Designing a minibinder against a Rieske protein

The site on this target poses a mixed chemical problem. A run of negatively charged glutamates lies beside loops bearing tryptophan, leucine, histidine, phenylalanine and proline. A binder has to cover those rings and greasy side chains while accommodating the charges and backbone groups around them.

The target is a Rieske 2Fe-2S domain-containing protein from Actinomycetota: MLELSFDSLVPGRPLKVNLDGNDVCVARVGDEVFAVGDLCSHADVSLSEGEVEDHFVECWLHGSKFDLRTGEPESFPATTAIPVYKTSRDGDTVTISLPENRK

The starting design is an 87-residue minibinder: MRLLLRRLYREIRRAKRRGVLSDEELERIAKKYGFSVEKLEERKEKNNKIYTLYRLTGNGRTLILIVFEEGGVYNADSPEMMKQILQ

Computed backbone of the complex, before any changes:
Amino acid sequence: MLELSFDSLVPGRPLKVNLDGNDVCVARVGDEVFAVGDLCSHADVSLSEGEVEDHFVECWLHGSKFDLRTGEPESFPATTAIPVYKTSRDGDTVTISLPENRK
Amino acid sequence: MRLLLRRLYREIRRAKRRGVLSDEELERIAKKYGFSVEKLEERKEKNNKIYTLYRLTGNGRTLILIVFEEGGVYNADSPEMMKQILQ
């Protein structure tokens, strides 16, 4: 579990954080906060180095986009989804935790 | 070179999103980062999408850019990647 200040997040400007050894790309879209795996599934490039528009983060190298809500790639050349992390907000406190993917 | 390419692609993509990316603006941005521009295909249609293909040359590199009329800007490292982007 990782805590962030909501007001510290700049809309459209992703932030790289580390959650239990995992690099996570955190993005603010309006009043919502999303967290996805930071590594572009197509190329070993950090998604937090790219830009966010609407609910998509764009890998800067080849232009692949990922849906922040589902982790699914929107455009080629990416074809593999990235992990989606849980987020919650209590006032100015944003909490990010591991995916709820239980076996 | 990584930083130079990141800045180049960011500026091109920002111009595209703002609706101000023309052939002239692309050439201006590319020149700023040390690249010349050659248009390879203009307004080609594939699968109901229209795109223009450019070659950027400079800094000892050749870059291939695919600019969709209604869409984003992509670069391809190979003919195979170009096929994936255009499908």

Nothing here is tested at the bench; all structures and effects on binding are computed. At the start, the binder's first helix faces the target's W60 and its glutamates E49, E51, E53 and E58. The binder's fifth strand, a loop and its third helix meet the target around L61, H62, F76 and P77. Each trial makes its swaps in the running best and is compared with it. Swaps always name binder residues.

What happens with N75M and Q84E? Prediction: the variant ranks far worse. In the binder's fifth strand, N75 hydrogen-bonds to the backbone of target L61 and rests against H62, while Q84 in the third helix only grazes target F76 and P77. The swaps remove a hydrogen-bond donor and add a negative charge. No reliable pose emerges, so neither can be singled out, and the starting design stays.

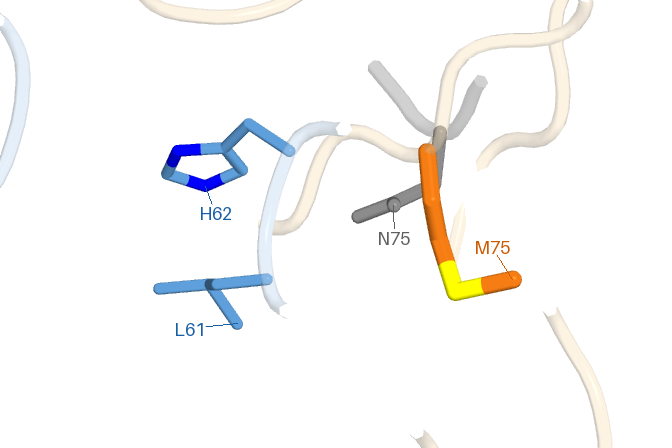
N75M beside target L61 and H62, with the old side chain gray, the new one orange and target residues blue. Dashes in these pictures mark polar contacts in a single prediction; the text goes by what most predictions agree on, which may be fewer bonds.

How do N75A and M81T fare? Prediction: the design ranks far better. A75 gives up asparagine's bond to target L61, but its backbone bonds to that of target H62. In the third helix, T81 keeps methionine's contacts with target H62 and P77 and leaves H42. Binder Q84 now hydrogen-bonds to H42 and packs against P77, and binder R13 reaches the L61 backbone. Smaller side chains may let the surfaces settle together, though the credit belongs to the pair. Both swaps enter the running best.

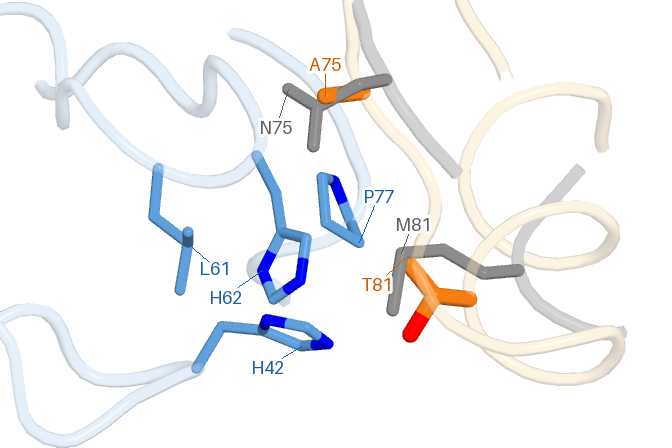
M81T and N75A with target H42, L61, H62 and P77.

What does Q87N do at the binder's tail? Prediction: it ranks lower. Q87 lies against the ring of target F76. Asparagine has the same amide on a chain one carbon shorter and hardly reaches the ring, suggesting that length matters here. Q87 stays.

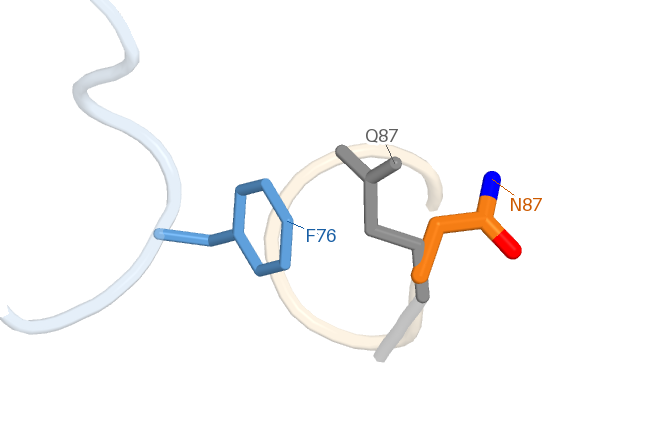
Q87N next to target F76.

What about replacing two tyrosines, with Y9L and Y74S? Prediction: this is expected to be a stronger binder. In the first helix, L9 covers target W60 and L61 as tyrosine did, and binder L5 joins in against W60. In the fifth strand, S74 loses tyrosine's packing against target G63 and S75 and its hydrogen bond to S75, only brushing H62 and F76. Binder T81 also slips off target P77. Leucine suits a greasy patch, but the contacts do not clearly explain the gain. Both swaps are carried forward.

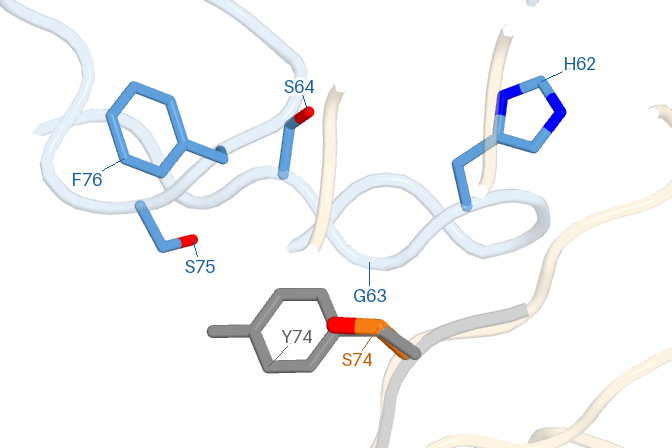
Y74S among target H62, G63, S64, S75 and F76.

How does the first helix respond to R6G? Prediction: the effect is strongly negative. R6 lies against target E49 and W60, while glycine retains only a faint contact with W60. Removing the side chain probably leaves a gap, and glycine's flexibility may also loosen the helix. The running best keeps R6.

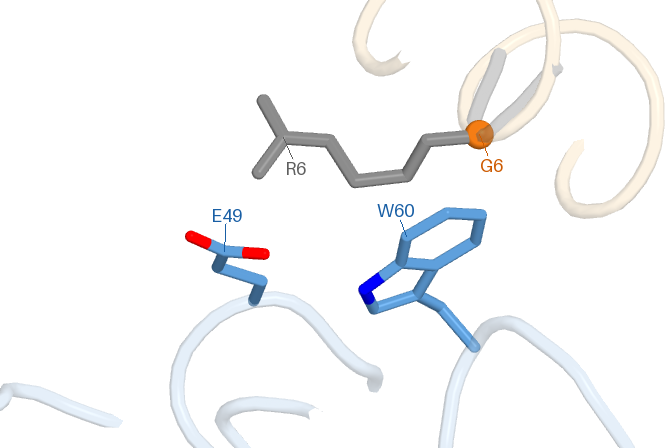
R6G beside target E49 and W60.

Where do R14H and V73I leave the design? Prediction: it ranks far lower. R14 in the first helix leans on target E51 and forms a salt bridge with it, whereas V73 in the fifth strand scarcely meets target E58 and G63. Histidine is shorter and mostly neutral, so losing the bridge is a plausible cause. However, the variant has no dependable pose, and the bulkier isoleucine could contribute. Neither swap is kept.

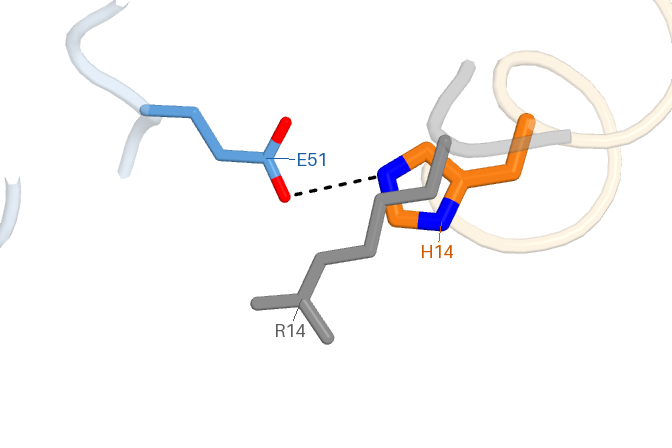
R14H next to target E51.

What if the tail carries a ring, with Q87H? Prediction: the variant is expected to be a weaker binder. Histidine could in principle stack on target F76, but it finds no lasting contact with the target. Together with the asparagine result, this suggests that glutamine's flexible reach suits the spot, and Q87 remains.

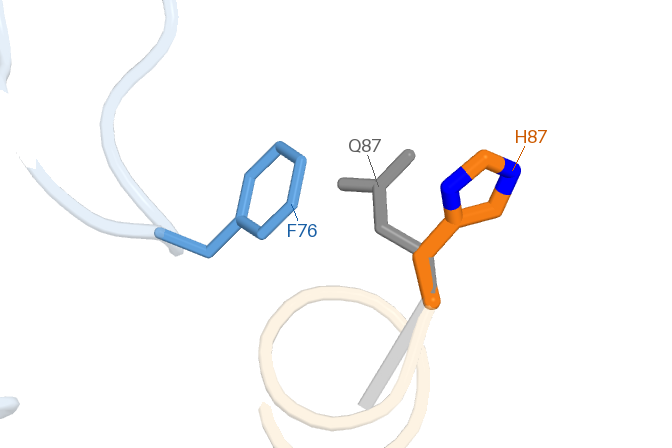
Q87H next to target F76.

What follows from R13T and D77L? Prediction: the pair is expected to destabilize the complex severely. From the first helix, R13 forms a salt bridge with target E58 and hydrogen-bonds to the backbone of W60 and L61. D77, in a binder loop, sits against target H62 and hydrogen-bonds to it. Threonine lacks arginine's reach and charge, and leucine's side chain cannot hydrogen-bond. With no trustworthy pose, the two losses cannot be separated, and both swaps are dropped.

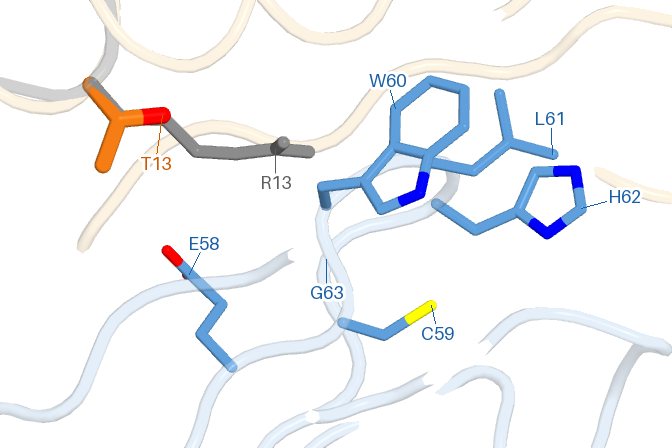
R13T, with the variant laid onto the earlier design's pose, beside target E58, C59, W60, L61, H62 and G63.

How does R10N play out in the same helix? Prediction: it ranks much worse. R10 packs against target E51. N10 keeps that contact and adds a hydrogen bond to the backbone of target E49, while binder R13 gains packing against target E58. The contacts therefore do not explain the drop. Losing a positive charge near the glutamates may matter, as may asparagine's poorer fit in helices. R10 stays.

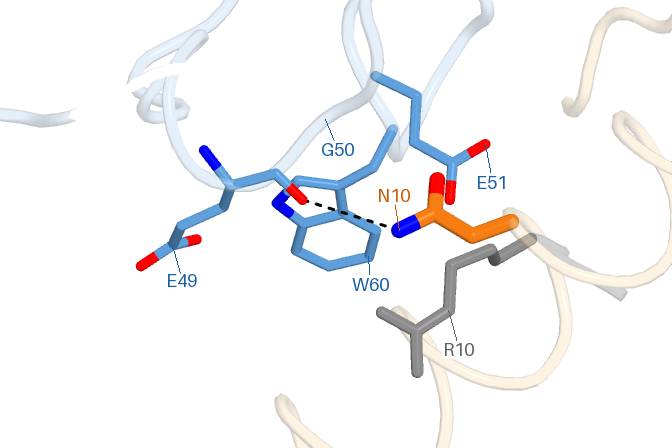
R10N with target E49, G50, E51 and W60.

What is the effect of L5Y with Q84N? Prediction: it is strongly negative. In the first helix, Y5 contacts target W60 just as leucine does. In the third, N84 still meets target P77 but lacks glutamine's hydrogen bond to H42. The shorter amide may fall short of the histidine, although tyrosine's bulk could also be a cost. The running best is unchanged.

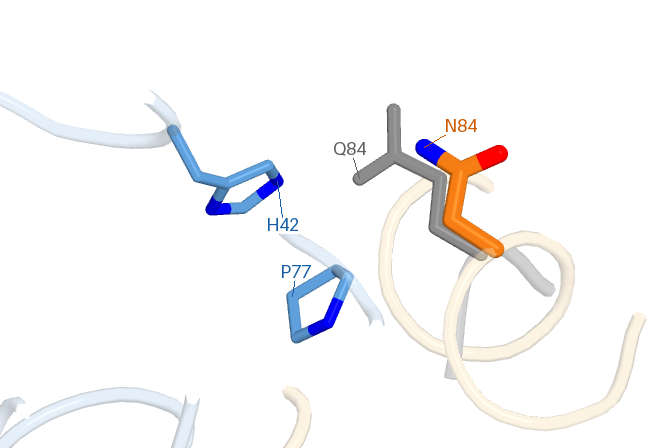
Q84N with target H42 and P77.

How do R6K and A75N compare with the running best? Prediction: they rank about the same. K6 forms a salt bridge with target E49 and stays against W60. N75 regains its bond to the backbone of target L61 in place of the backbone pairing with H62, while binder L9 and R13 lose their contacts with L61. The gains and losses may cancel, and neither swap is adopted.

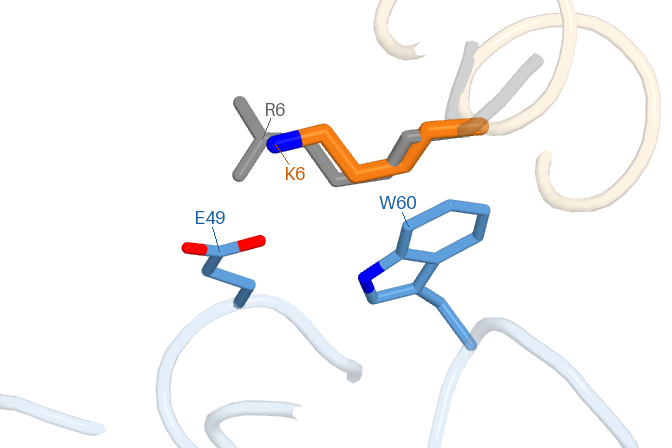
R6K beside target E49 and W60.

What does R2K change at the start of the first helix? Prediction: the ranking is essentially unchanged. Like arginine, lysine makes a salt bridge with target E49 and lies against W60. Either long, positive side chain seems able to do this job. The running best keeps R2.

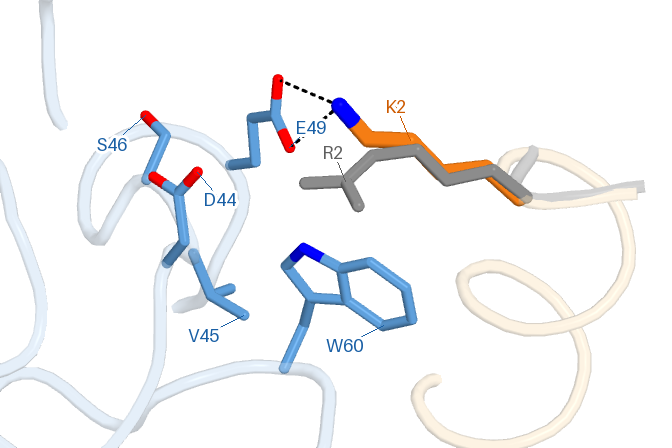
R2K with target D44, V45, S46, E49 and W60.

And R13K together with Q87E? Prediction: this is expected to be a much weaker binder, and no pose can be assigned with confidence. Lysine keeps the charge that R13 offers target E58, but lacks the broad guanidinium group that can bond to the backbone of both W60 and L61. Glutamate keeps the length of Q87 but brings a negative charge to a contact with target F76. Either could be responsible, and neither is kept.

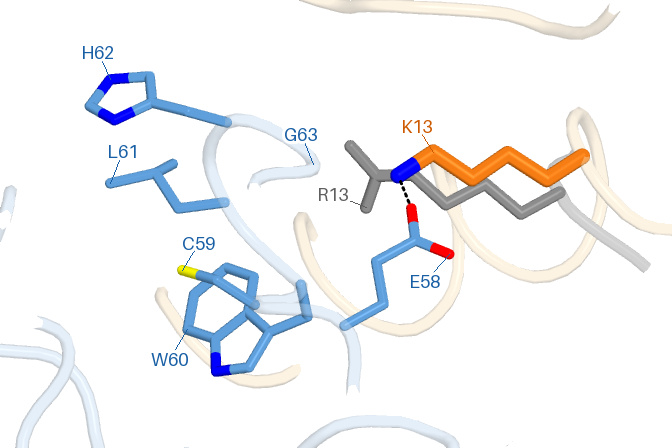
R13K with target E58, C59, W60, L61, H62 and G63.

What comes of R2E and R6I? Prediction: the design ranks far lower. E2 still touches target W60, but the salt bridge with E49 is gone. I6 meets both target residues, as arginine did, without its charge. Farther away, binder A75 loses its backbone bond to target H62. Turning two positive charges into a negative one and a neutral one probably sits badly beside E49. Both arginines stay.

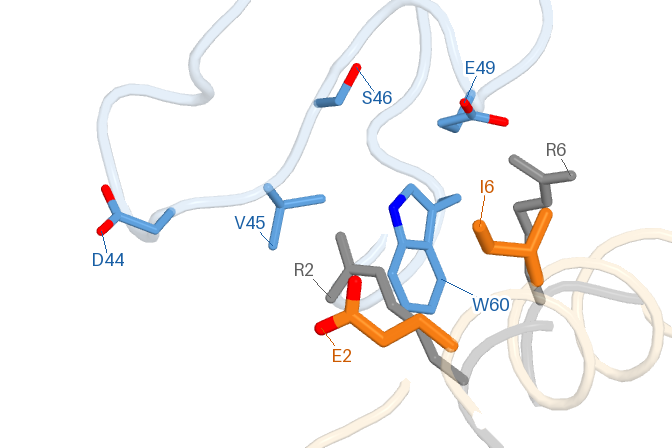
R6I and R2E with target D44, V45, S46, E49 and W60.

How does R6K fare alongside T81A? Prediction: the variant ranks worse. K6 again bridges to target E49 and touches W60, and A81 contacts target H62 as threonine does. No lost contact accounts for the decline. Alanine may fill the space less well, but lysine is never tried alone here, so the cause is uncertain. Both swaps are set aside.

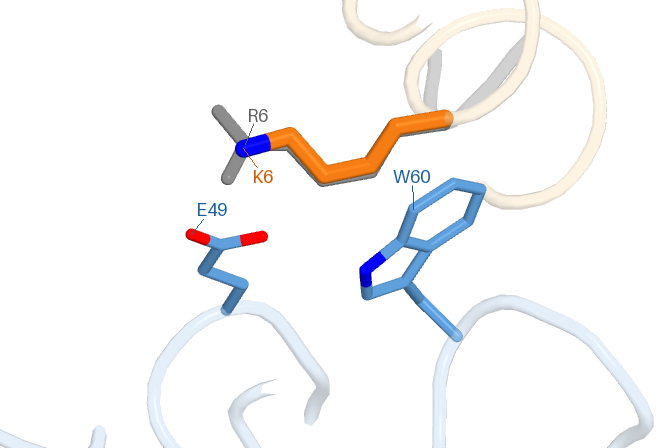
R6K with target E49 and W60.

What does A75M do in the fifth strand? Prediction: it is expected to stabilize the complex. M75 preserves the backbone bond to target H62 and adds packing against L61, a natural partner for a flexible, nonpolar side chain. This swap joins the running best. Methionine also appears in the poorly ranked first trial, which casts suspicion on Q84E there, although the surrounding binder residues have changed since.

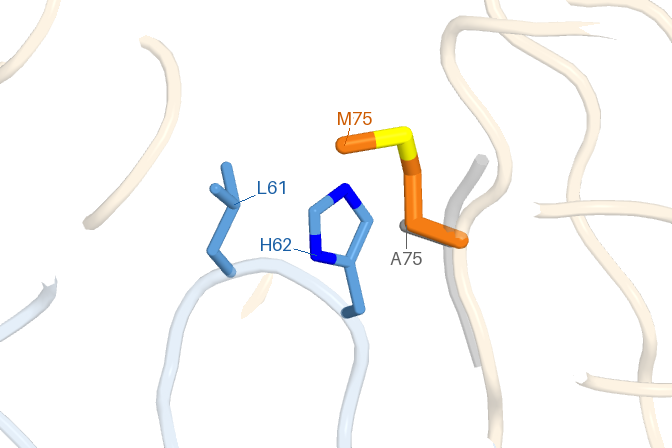
A75M beside target L61 and H62.

What happens with R13E and Q84I? Prediction: the effect is strongly negative, with no reliable pose. R13 donates hydrogen bonds to the backbone of target W60 and L61, which a charged glutamate cannot do, and that charge may be repelled by target E58. Q84 bonds to target H42 and packs against P77, and isoleucine could offer only the packing. The blame cannot be divided, and neither swap is kept.

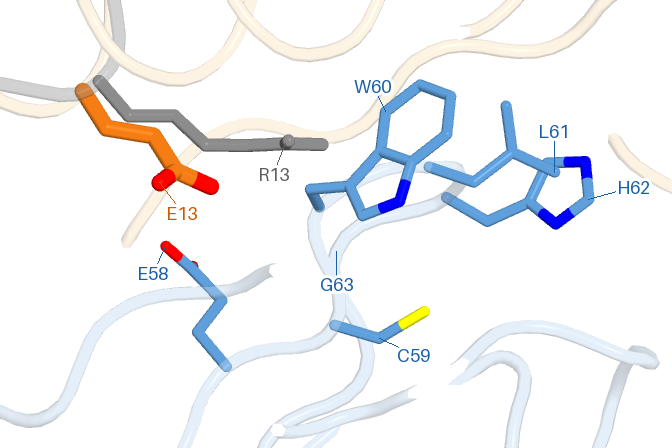
R13E, with the variant laid onto the earlier design's pose, beside target E58, C59, W60, L61, H62 and G63.

The best design overall differs from the start by Y9L, Y74S, N75M and M81T. It ranks far better than the start, and its interface is modelled with confidence.

Its sequence is: MRLLLRRLLREIRRAKRRGVLSDEELERIAKKYGFSVEKLEERKEKNNKIYTLYRLTGNGRTLILIVFEEGGVSMADSPETMKQILQ

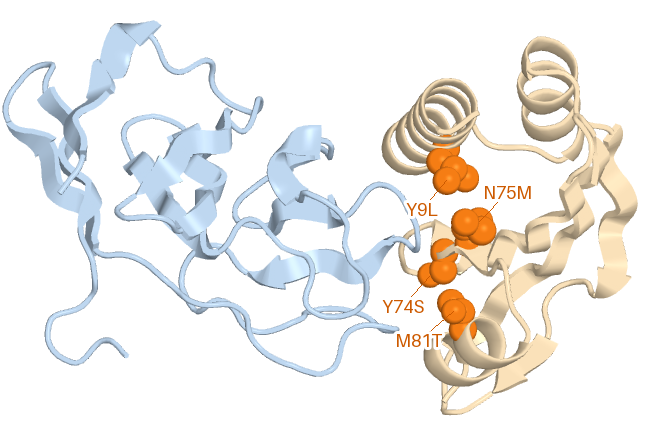
The whole final complex, with the target pale blue, the binder pale orange and side chains that differ from the start as orange spheres.

The predictions favor a first helix with long, positive side chains facing the target's glutamates. Binder positions 2 and 6 serve target E49 and W60, with lysine matching arginine at 2. Binder R10 and R14 meet E51, and R17, never varied, bridges to E51, E53 and E58. Arginine also appears preferred at 13, where it bonds to the target backbone, although every replacement comes with a second swap. Leucines at binder positions 5 and 9 cover target W60.

Across the rest of the interface, the predictions favor methionine at binder position 75, packing against target L61 while its backbone pairs with H62. Binder D77 and the compact T81 also meet H62, and serine is accommodated at 74. Glutamines at binder positions 84 and 87 reach target H42 and F76 respectively, with I85 against P77. The changes to avoid are those that strip or reverse the first helix's positive charge, put glycine at 6, or shorten or replace those glutamines, bearing in mind that the evidence at 84 comes only from paired swaps.